Q: The target is erythropoietin from Clupeocephala fishes: MLQKTGRGLLALLLIVLEWTRPGLPTPLRPICDLRVLDHFIKEARDAEVAMKSCREGCSLSDSVTVPQTTVDFDVWEKKNALEQAQEVQSGLWLLQQALSLLRTSVTNTAMHSHIDNSIRNLLSINAVLRSLNIQEYTPPASTAGLEGTWRVSSATDLLQVHVNFLRGKVRLLLLDAQACQQDVS

The starting nanobody, numbered sequentially along its chain, is: QVQLVESGGGPVEAGGSLRLSCAASGRNLDKYGLAWFRQAPGKEREFLSVLTWFDPEISIADSVKGRFTMSRDPAKITVYLQMNGLKPEDTAVYYCAAVRILRYPKFGEPSLYDDWGQGTQVTVSS

This is the structural model for those sequences.
Amino acid sequence: MLQKTGRGLLALLLIVLEWTRPGLPTPLRPICDLRVLDHFIKEARDAEVAMKSCREGCSLSDSVTVPQTTVDFDVWEKKNALEQAQEVQSGLWLLQQALSLLRTSVTNTAMHSHIDNSIRNLLSINAVLRSLNIQEYTPPASTAGLEGTWRVSSATDLLQVHVNFLRGKVRLLLLDAQACQQDVS
Amino acid sequence: QVQLVESGGGPVEAGGSLRLSCAASGRNLDKYGLAWFRQAPGKEREFLSVLTWFDPEISIADSVKGRFTMSRDPAKITVYLQMNGLKPEDTAVYYCAAVRILRYPKFGEPSLYDDWGQGTQVTVSS
């Protein structure tokens, strides 16, 4: 028997009720369920593997700006929750722009579904972050937001950055997100 | 700075098994990636595997995949290398190493690692 009280118990009950309603689509498990993120990471890796094998129609038409994927915990932990969330949202936005350019550059139709899935997954992560109100305050982005970014010109490198950003900083944000942990304690 | 102590090495017959341990101590141990390397006589250090506390994916080198597995004890900052099906070519000094800055996807370069243990000898007889 669960002895949890408050919002955590209510959230669990609401999730169960949504899953037991006949005729309604099962809602997505909130991004706080790291199994969802693991699935997105797997799809990103599948796209990277497919791109490595692609020899025709898989060129990126121009270089793109991408986020850094290096994780330095001393730097990360000195940021407050807002700064951490803003860094991740900025990176997701950069990857969305880069993958959209890739989508228009690639003529190989086998790759289209991989790229479309990756874009959809990024949009889903952003939507969940916004719905959790942890991103309610967004300071104005400056062009200094280019700090902590770099450029890639190959489709393979772009997809590798995509995988590594999800498994690194996105995962770190979700593990540390207080809104996700609040309903469990 | 992290201090690392390997143990569990020794002589073993071909086809046998050993489990190596690496006990870590120091500040902020949960912030580090922990890795196993080995160095055979006259060769460069060879990356074997790495894990971090937050990322469930364990990277392991193709040369030992299926025979070696890495695991951890979250209650202690201790990692293990289970080595099965040992061959004479696995004879080496095995090192534990710690890295604070995770440069995905590059984990195989010894120069990326901040702290190293003294090593434990594994000798596989034919």

A: All structures and binding outcomes here are computational estimates, and none has been measured.

Q: What does the mutant p.Phe54Asn + p.Glu57Lys + p.Arg103Leu do?

A: It is strongly disfavored by the calculation, with no reliable binding pose. In the starting CDR2, Phe54 rests against target Phe73, Gly168, Arg171 and Leu175, while Glu57 forms salt bridges with target Arg45 and Arg167. Asparagine gives up the ring and lysine reverses the charge, so either could be responsible. Arg103, in CDR3, only grazes target Thr70.

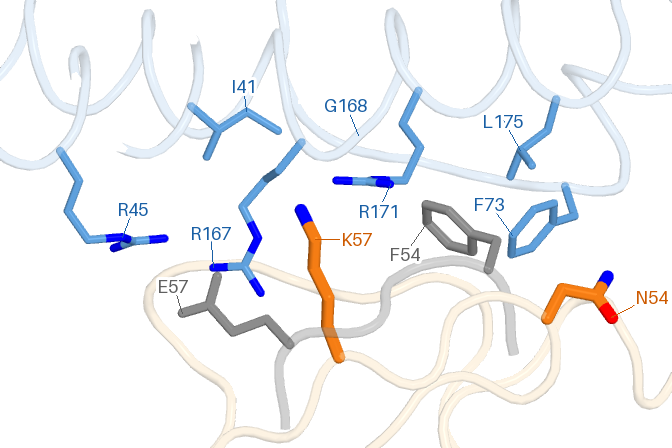
Swaps p.Phe54Asn + p.Glu57Lys overlaid on the earlier pose near target Arg45, Phe73 and Arg167, with old side chains gray, new ones orange and target residues blue. Throughout, dashed lines are the polar contacts of just the one model drawn; the discussion ignores those that don't recur across predictions.

Q: And p.Lys31Thr + p.Phe54Glu?

A: This ranks far worse than the start and has no dependable pose. Lys31, in CDR1, lies against target Phe73, which the shorter threonine may not reach. Glutamate at 54 would put a charge on a largely nonpolar patch, probably a cost despite target Arg171 nearby.

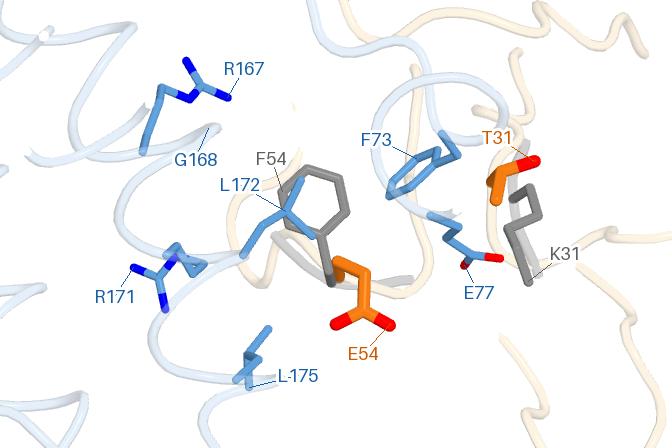
Swaps p.Lys31Thr + p.Phe54Glu overlaid on the earlier pose near target Phe73, Arg171 and Leu175.

Q: How does p.Lys31Arg + p.Asp55Leu fare?

A: The predicted effect is strongly negative, and the docking becomes uncertain. Arginine keeps the charge of Lys31, but leucine cannot replace the salt bridge from binder Asp55 to target Arg167. That loss is a plausible cause, though the swaps are not separated here.

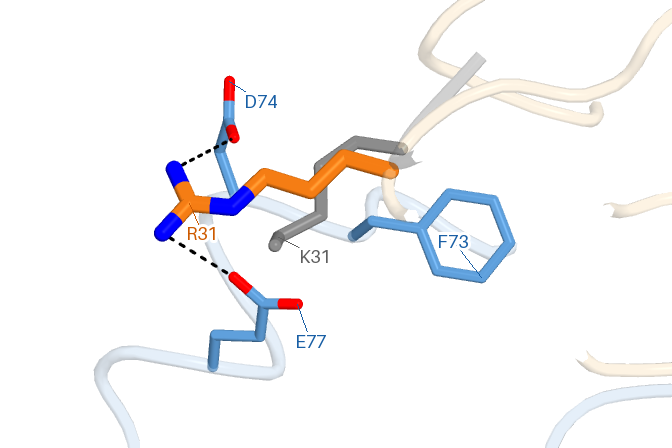
Swap p.Lys31Arg near target Phe73, Asp74 and Glu77.

Q: What about p.Pro56Gly + p.Tyr104Phe?

A: It ranks better and becomes the running best. Phe104, in CDR3, keeps tyrosine's contacts with target Val71, Asn164 and Arg167, and adds packing and a backbone hydrogen bond with target Thr69. Gly56 drops proline's contact with target Arg171, which binder Asp55 picks up.

Binder Thr52 gains a hydrogen bond to target Arg167, while Glu57 loses its salt bridge there and binder Arg100 stops packing on target Asp74. Shedding the hydroxyl or loosening CDR2 may let the loops settle differently.

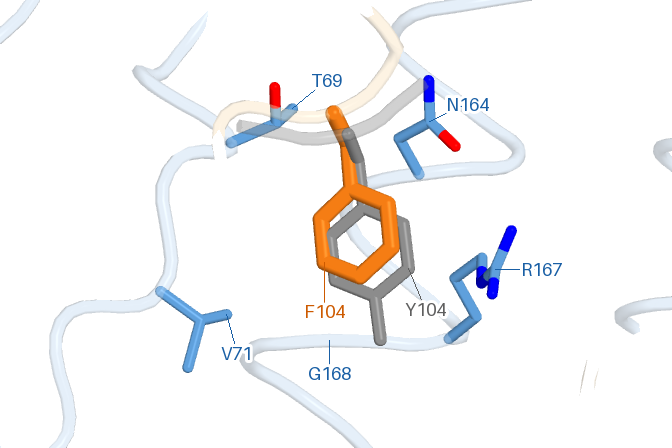
Swap p.Tyr104Phe near target Thr69, Val71, Asn164 and Arg167.

Q: On that background, what does p.Lys31Ser + p.Glu57Gln + p.Leu102Gln do?

A: The calculation heavily disfavors it and finds no convincing pose. The neutral replacements forfeit salt bridges from Lys31 to target Glu77 and from Glu57 to target Arg45. Leu102, in CDR3, hydrogen-bonds to target Val71 backbone to backbone, which glutamine could in principle also do, so the lost charges are the easier explanation.

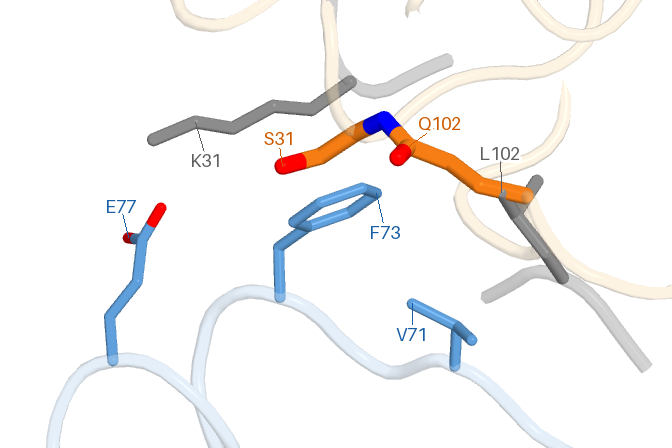
Swaps p.Lys31Ser + p.Leu102Gln overlaid on the earlier pose near target Val71, Phe73 and Glu77.

Q: And p.Lys31Tyr + p.Ile101Val + p.Leu102Thr?

A: It ranks much worse, without a trustworthy pose. Tyrosine cannot replace lysine's charge opposite target Glu77. In CDR3, valine shortens the side chain touching target Asp72, and threonine branches close to the backbone that pairs with target Val71. Any of these might contribute.

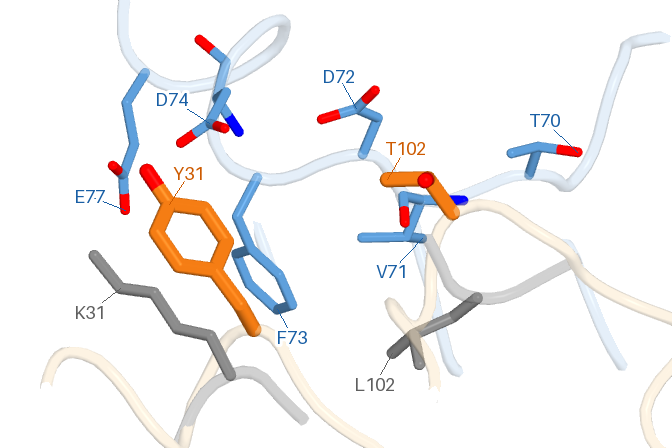
Swaps p.Lys31Tyr + p.Leu102Thr overlaid on the earlier pose near target Val71, Phe73 and Glu77.

Q: What happens with p.Phe54Tyr + p.Asp55Tyr?

A: The predicted effect is large and negative, leaving the pose unresolved. Phe54 sits among target Phe73, Gly168, Arg171 and Leu172, where an added hydroxyl may fit poorly. Tyrosine at 55 adds bulk and removes the acid that pairs with target Arg167.

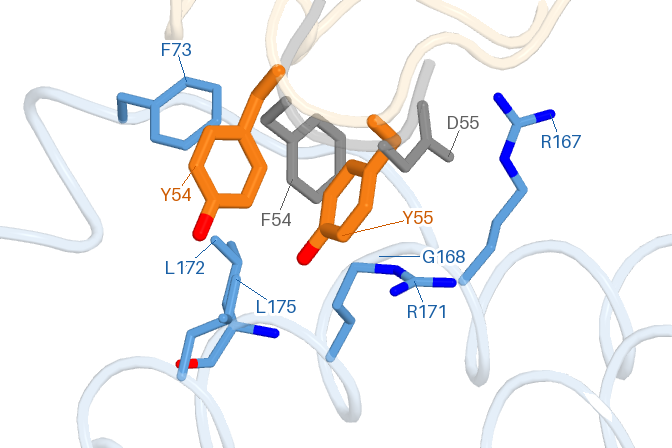
Swaps p.Phe54Tyr + p.Asp55Tyr overlaid on the earlier pose near target Phe73, Arg167 and Arg171.

Q: How about p.Phe54Gln + p.Arg100Tyr?

A: This mutant ranks far worse, with no credible pose. Glutamine puts a polar amide where the ring meets target Phe73 and Leu172. Tyrosine removes the salt bridge from CDR3's Arg100 to target Asp74, so both nonpolar packing and charge pairing probably suffer.

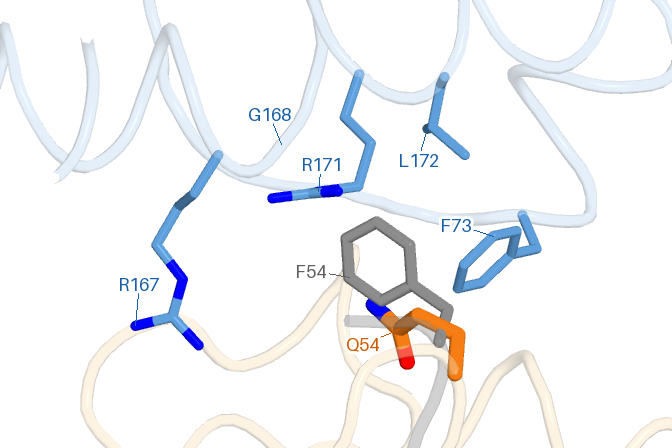
Swap p.Phe54Gln overlaid on the earlier pose near target Phe73, Arg171 and Leu172.

Q: And p.Thr52Ile + p.Arg100Met?

A: It is strongly disfavored, and its placement is unreliable. Isoleucine lacks the hydroxyl with which Thr52, in CDR2, can hydrogen-bond to target Arg167. Methionine keeps much of arginine's length but offers target Asp74 no charge.

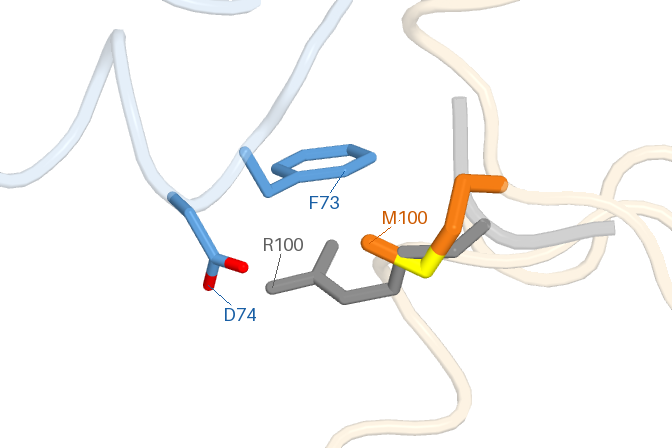
Swap p.Arg100Met overlaid on the earlier pose near target Phe73 and Asp74.

Q: What does p.Ile101Ser + p.Leu102Thr do?

A: The ranking is much worse, and no firm pose emerges. Ile101 and Leu102 lie along the target loop at Asp72 and Val71. Smaller, polar side chains may cover that loop less well and leave the backbone hydrogen bond more exposed to water.

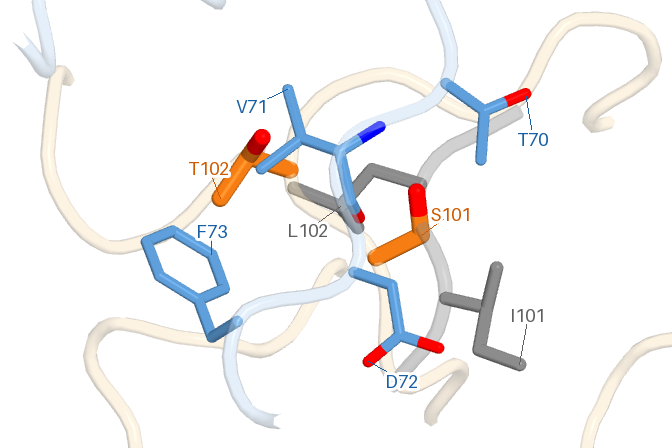
Swaps p.Ile101Ser + p.Leu102Thr overlaid on the earlier pose near target Val71, Asp72 and Phe73.

Q: What about p.Lys31Arg + p.Val99Thr?

A: The calculation favors it, making it the running best. Arg31 keeps lysine's contacts with target Phe73 and Glu77 and adds a salt bridge to target Asp176, plausibly through its broader charged tip. Position 99, in CDR3, has no persistent target contact before or after, but neighboring Arg100 gains a backbone hydrogen bond with target Phe73, packing on Asp74 and a salt bridge to Glu77.

Binder Phe54 loses touch with target Gly168, and Phe104 with target Thr69. Neither swap can take sole credit, but the result suggests that p.Asp55Leu was the liability in the earlier Arg31 mutant.

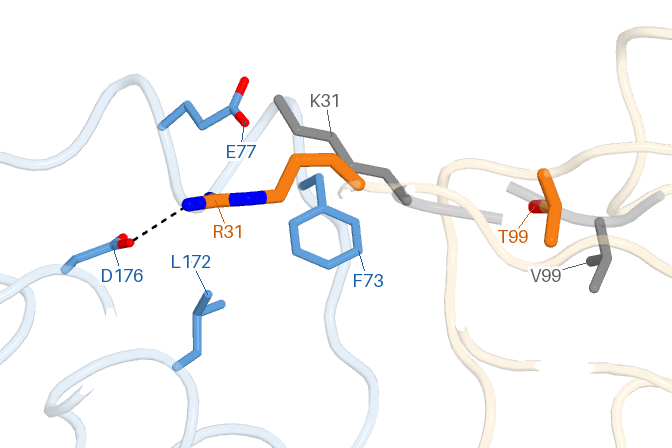
Swaps p.Lys31Arg + p.Val99Thr, with target Phe73, Glu77 and Asp176.

Q: Building on that, what does p.Asp30Arg + p.Gly33Ala + p.Pro105Gly do?

A: Its predicted effect is positive, and it takes over as the running best. Positions 30 and 33, in CDR1, make no lasting target contact either way, and Gly105, in CDR3, loses proline's faint touch on target Gln160 and Asn164. Binder Phe54 regains target Gly168, and Phe104 again packs against target Thr69. The swapped residues' contacts do not explain the gain, which may come from loop shape.

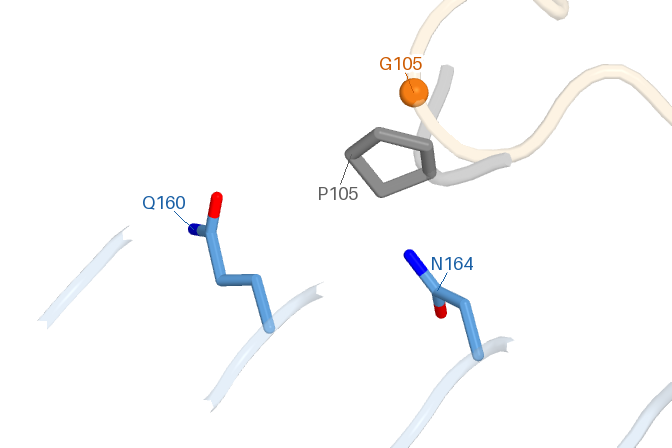
Swap p.Pro105Gly near target Gln160 and Asn164.

Q: How does p.Arg31Trp + p.Leu102Asn fare?

A: It ranks far worse and lacks a reliable pose. Tryptophan cannot reproduce arginine's salt bridges to target Glu77 and Asp176. Asparagine is near leucine's size but polar, probably a poorer match for target Val71 and Phe73, which Leu102 now lies against.

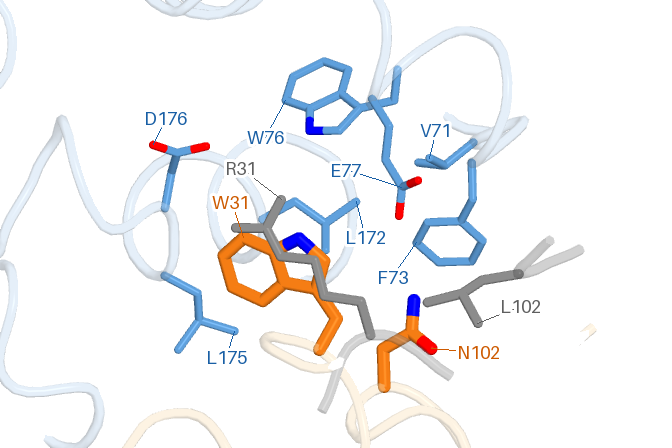
Swaps p.Arg31Trp + p.Leu102Asn near target Val71, Phe73, Glu77 and Asp176.

Q: And p.Arg100Gln + p.Phe104Tyr?

A: This is disfavored by the calculation. Gln100 only brushes target Val71 through Asp74, losing arginine's salt bridges to Asp74 and Glu77 and its backbone bond with Phe73. Tyr104 keeps target Asn164, Arg167 and Gly168 but loses Thr69. A new salt bridge from binder Asp55 to target Arg171 apparently does not compensate.

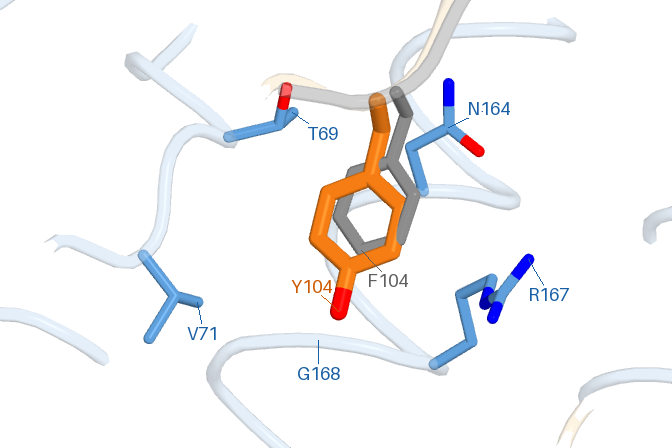
Swap p.Phe104Tyr near target Thr69, Asn164, Arg167 and Gly168.

Q: What about p.Arg100Ser + p.Arg103Met?

A: The predicted effect is negative. Met103 lies against target Thr70 as arginine does, whereas Ser100 loses the salt bridges and backbone bond and only skims the target, making it the likelier cause. Binder Arg31 also loses its salt bridge to target Asp176, and Ile101 its packing on target Asp72, although Phe104 gains target Val71.

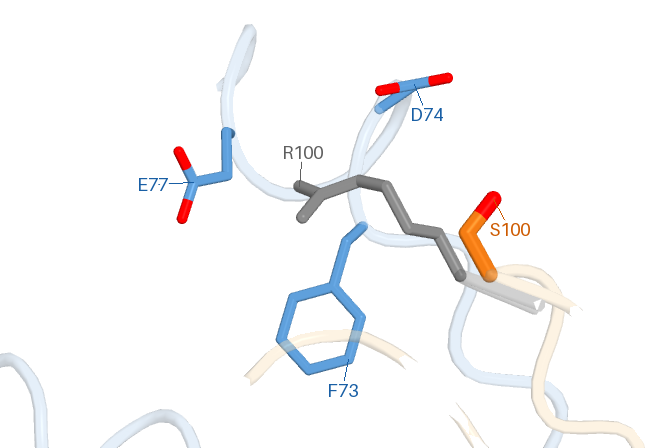
Swap p.Arg100Ser near target Phe73, Asp74 and Glu77.

Q: And p.Arg31Leu + p.Phe54Tyr?

A: It ranks much worse, with no dependable pose. Leucine might still touch target Phe73 but cannot pair with Glu77 or Asp176. Tyrosine again brings a hydroxyl toward the patch around target Leu172 and Leu175, though its own cost is never isolated.

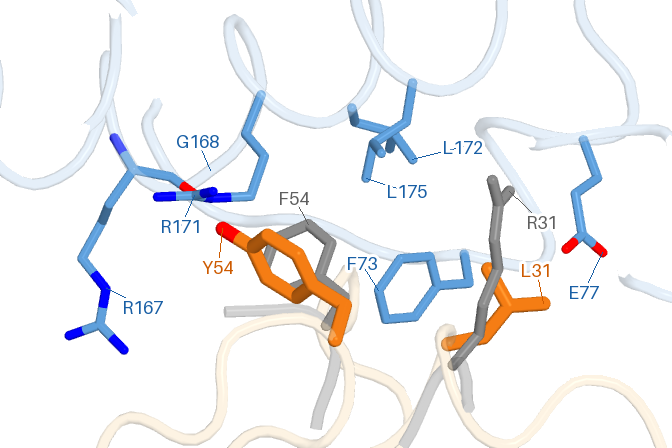
Swaps p.Arg31Leu + p.Phe54Tyr overlaid on the earlier pose near target Phe73, Glu77, Leu172 and Leu175.

Q: Which design is best overall?

A: The one carrying p.Asp30Arg + p.Lys31Arg + p.Gly33Ala + p.Pro56Gly + p.Val99Thr + p.Tyr104Phe + p.Pro105Gly. It ranks far better than the start and has a confidently predicted interface. Its sequence is: QVQLVESGGGPVEAGGSLRLSCAASGRNLRRYALAWFRQAPGKEREFLSVLTWFDGEISIADSVKGRFTMSRDPAKITVYLQMNGLKPEDTAVYYCAATRILRFGKFGEPSLYDDWGQGTQVTVSS

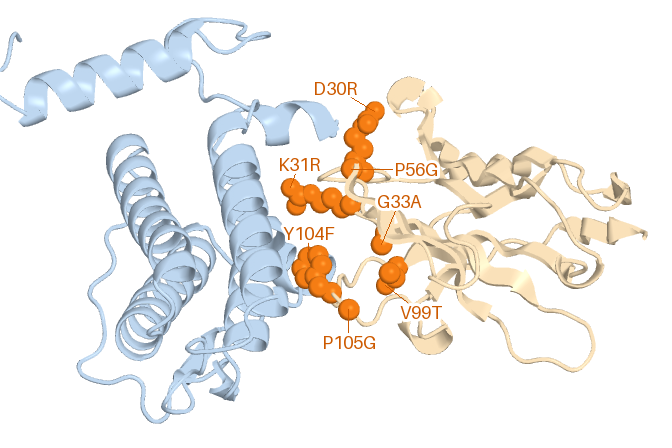
The final complex, with the target pale blue, the binder pale orange and side chains that differ from the start as orange spheres.

Q: What does this target want from a binder?

A: The predictions favor nonpolar packing flanked by matched charges. Binder Phe54 covers target Phe73 and the helical face bearing Gly168, Arg171, Leu172 and Leu175. Arginines at binder 31 and 100 meet the acidic patch of target Asp74, Glu77 and Asp176, with binder Asn28 hydrogen-bonding to Glu77. Binder Asp55 and Glu57 pair with target Arg167 and Arg45 respectively, supported by Thr52's hydrogen bond to Arg167.

Along the target loop from Thr69 to Asp72, the calculation favors nonpolar Ile101, Leu102 and Phe104, with Leu102's backbone bonded to target Val71. Mutants that remove those charges, make 54 or 102 polar, or shrink 101 all rank worse, so such swaps are best avoided. Because every mutant combines swaps, these preferences for individual positions remain inferences.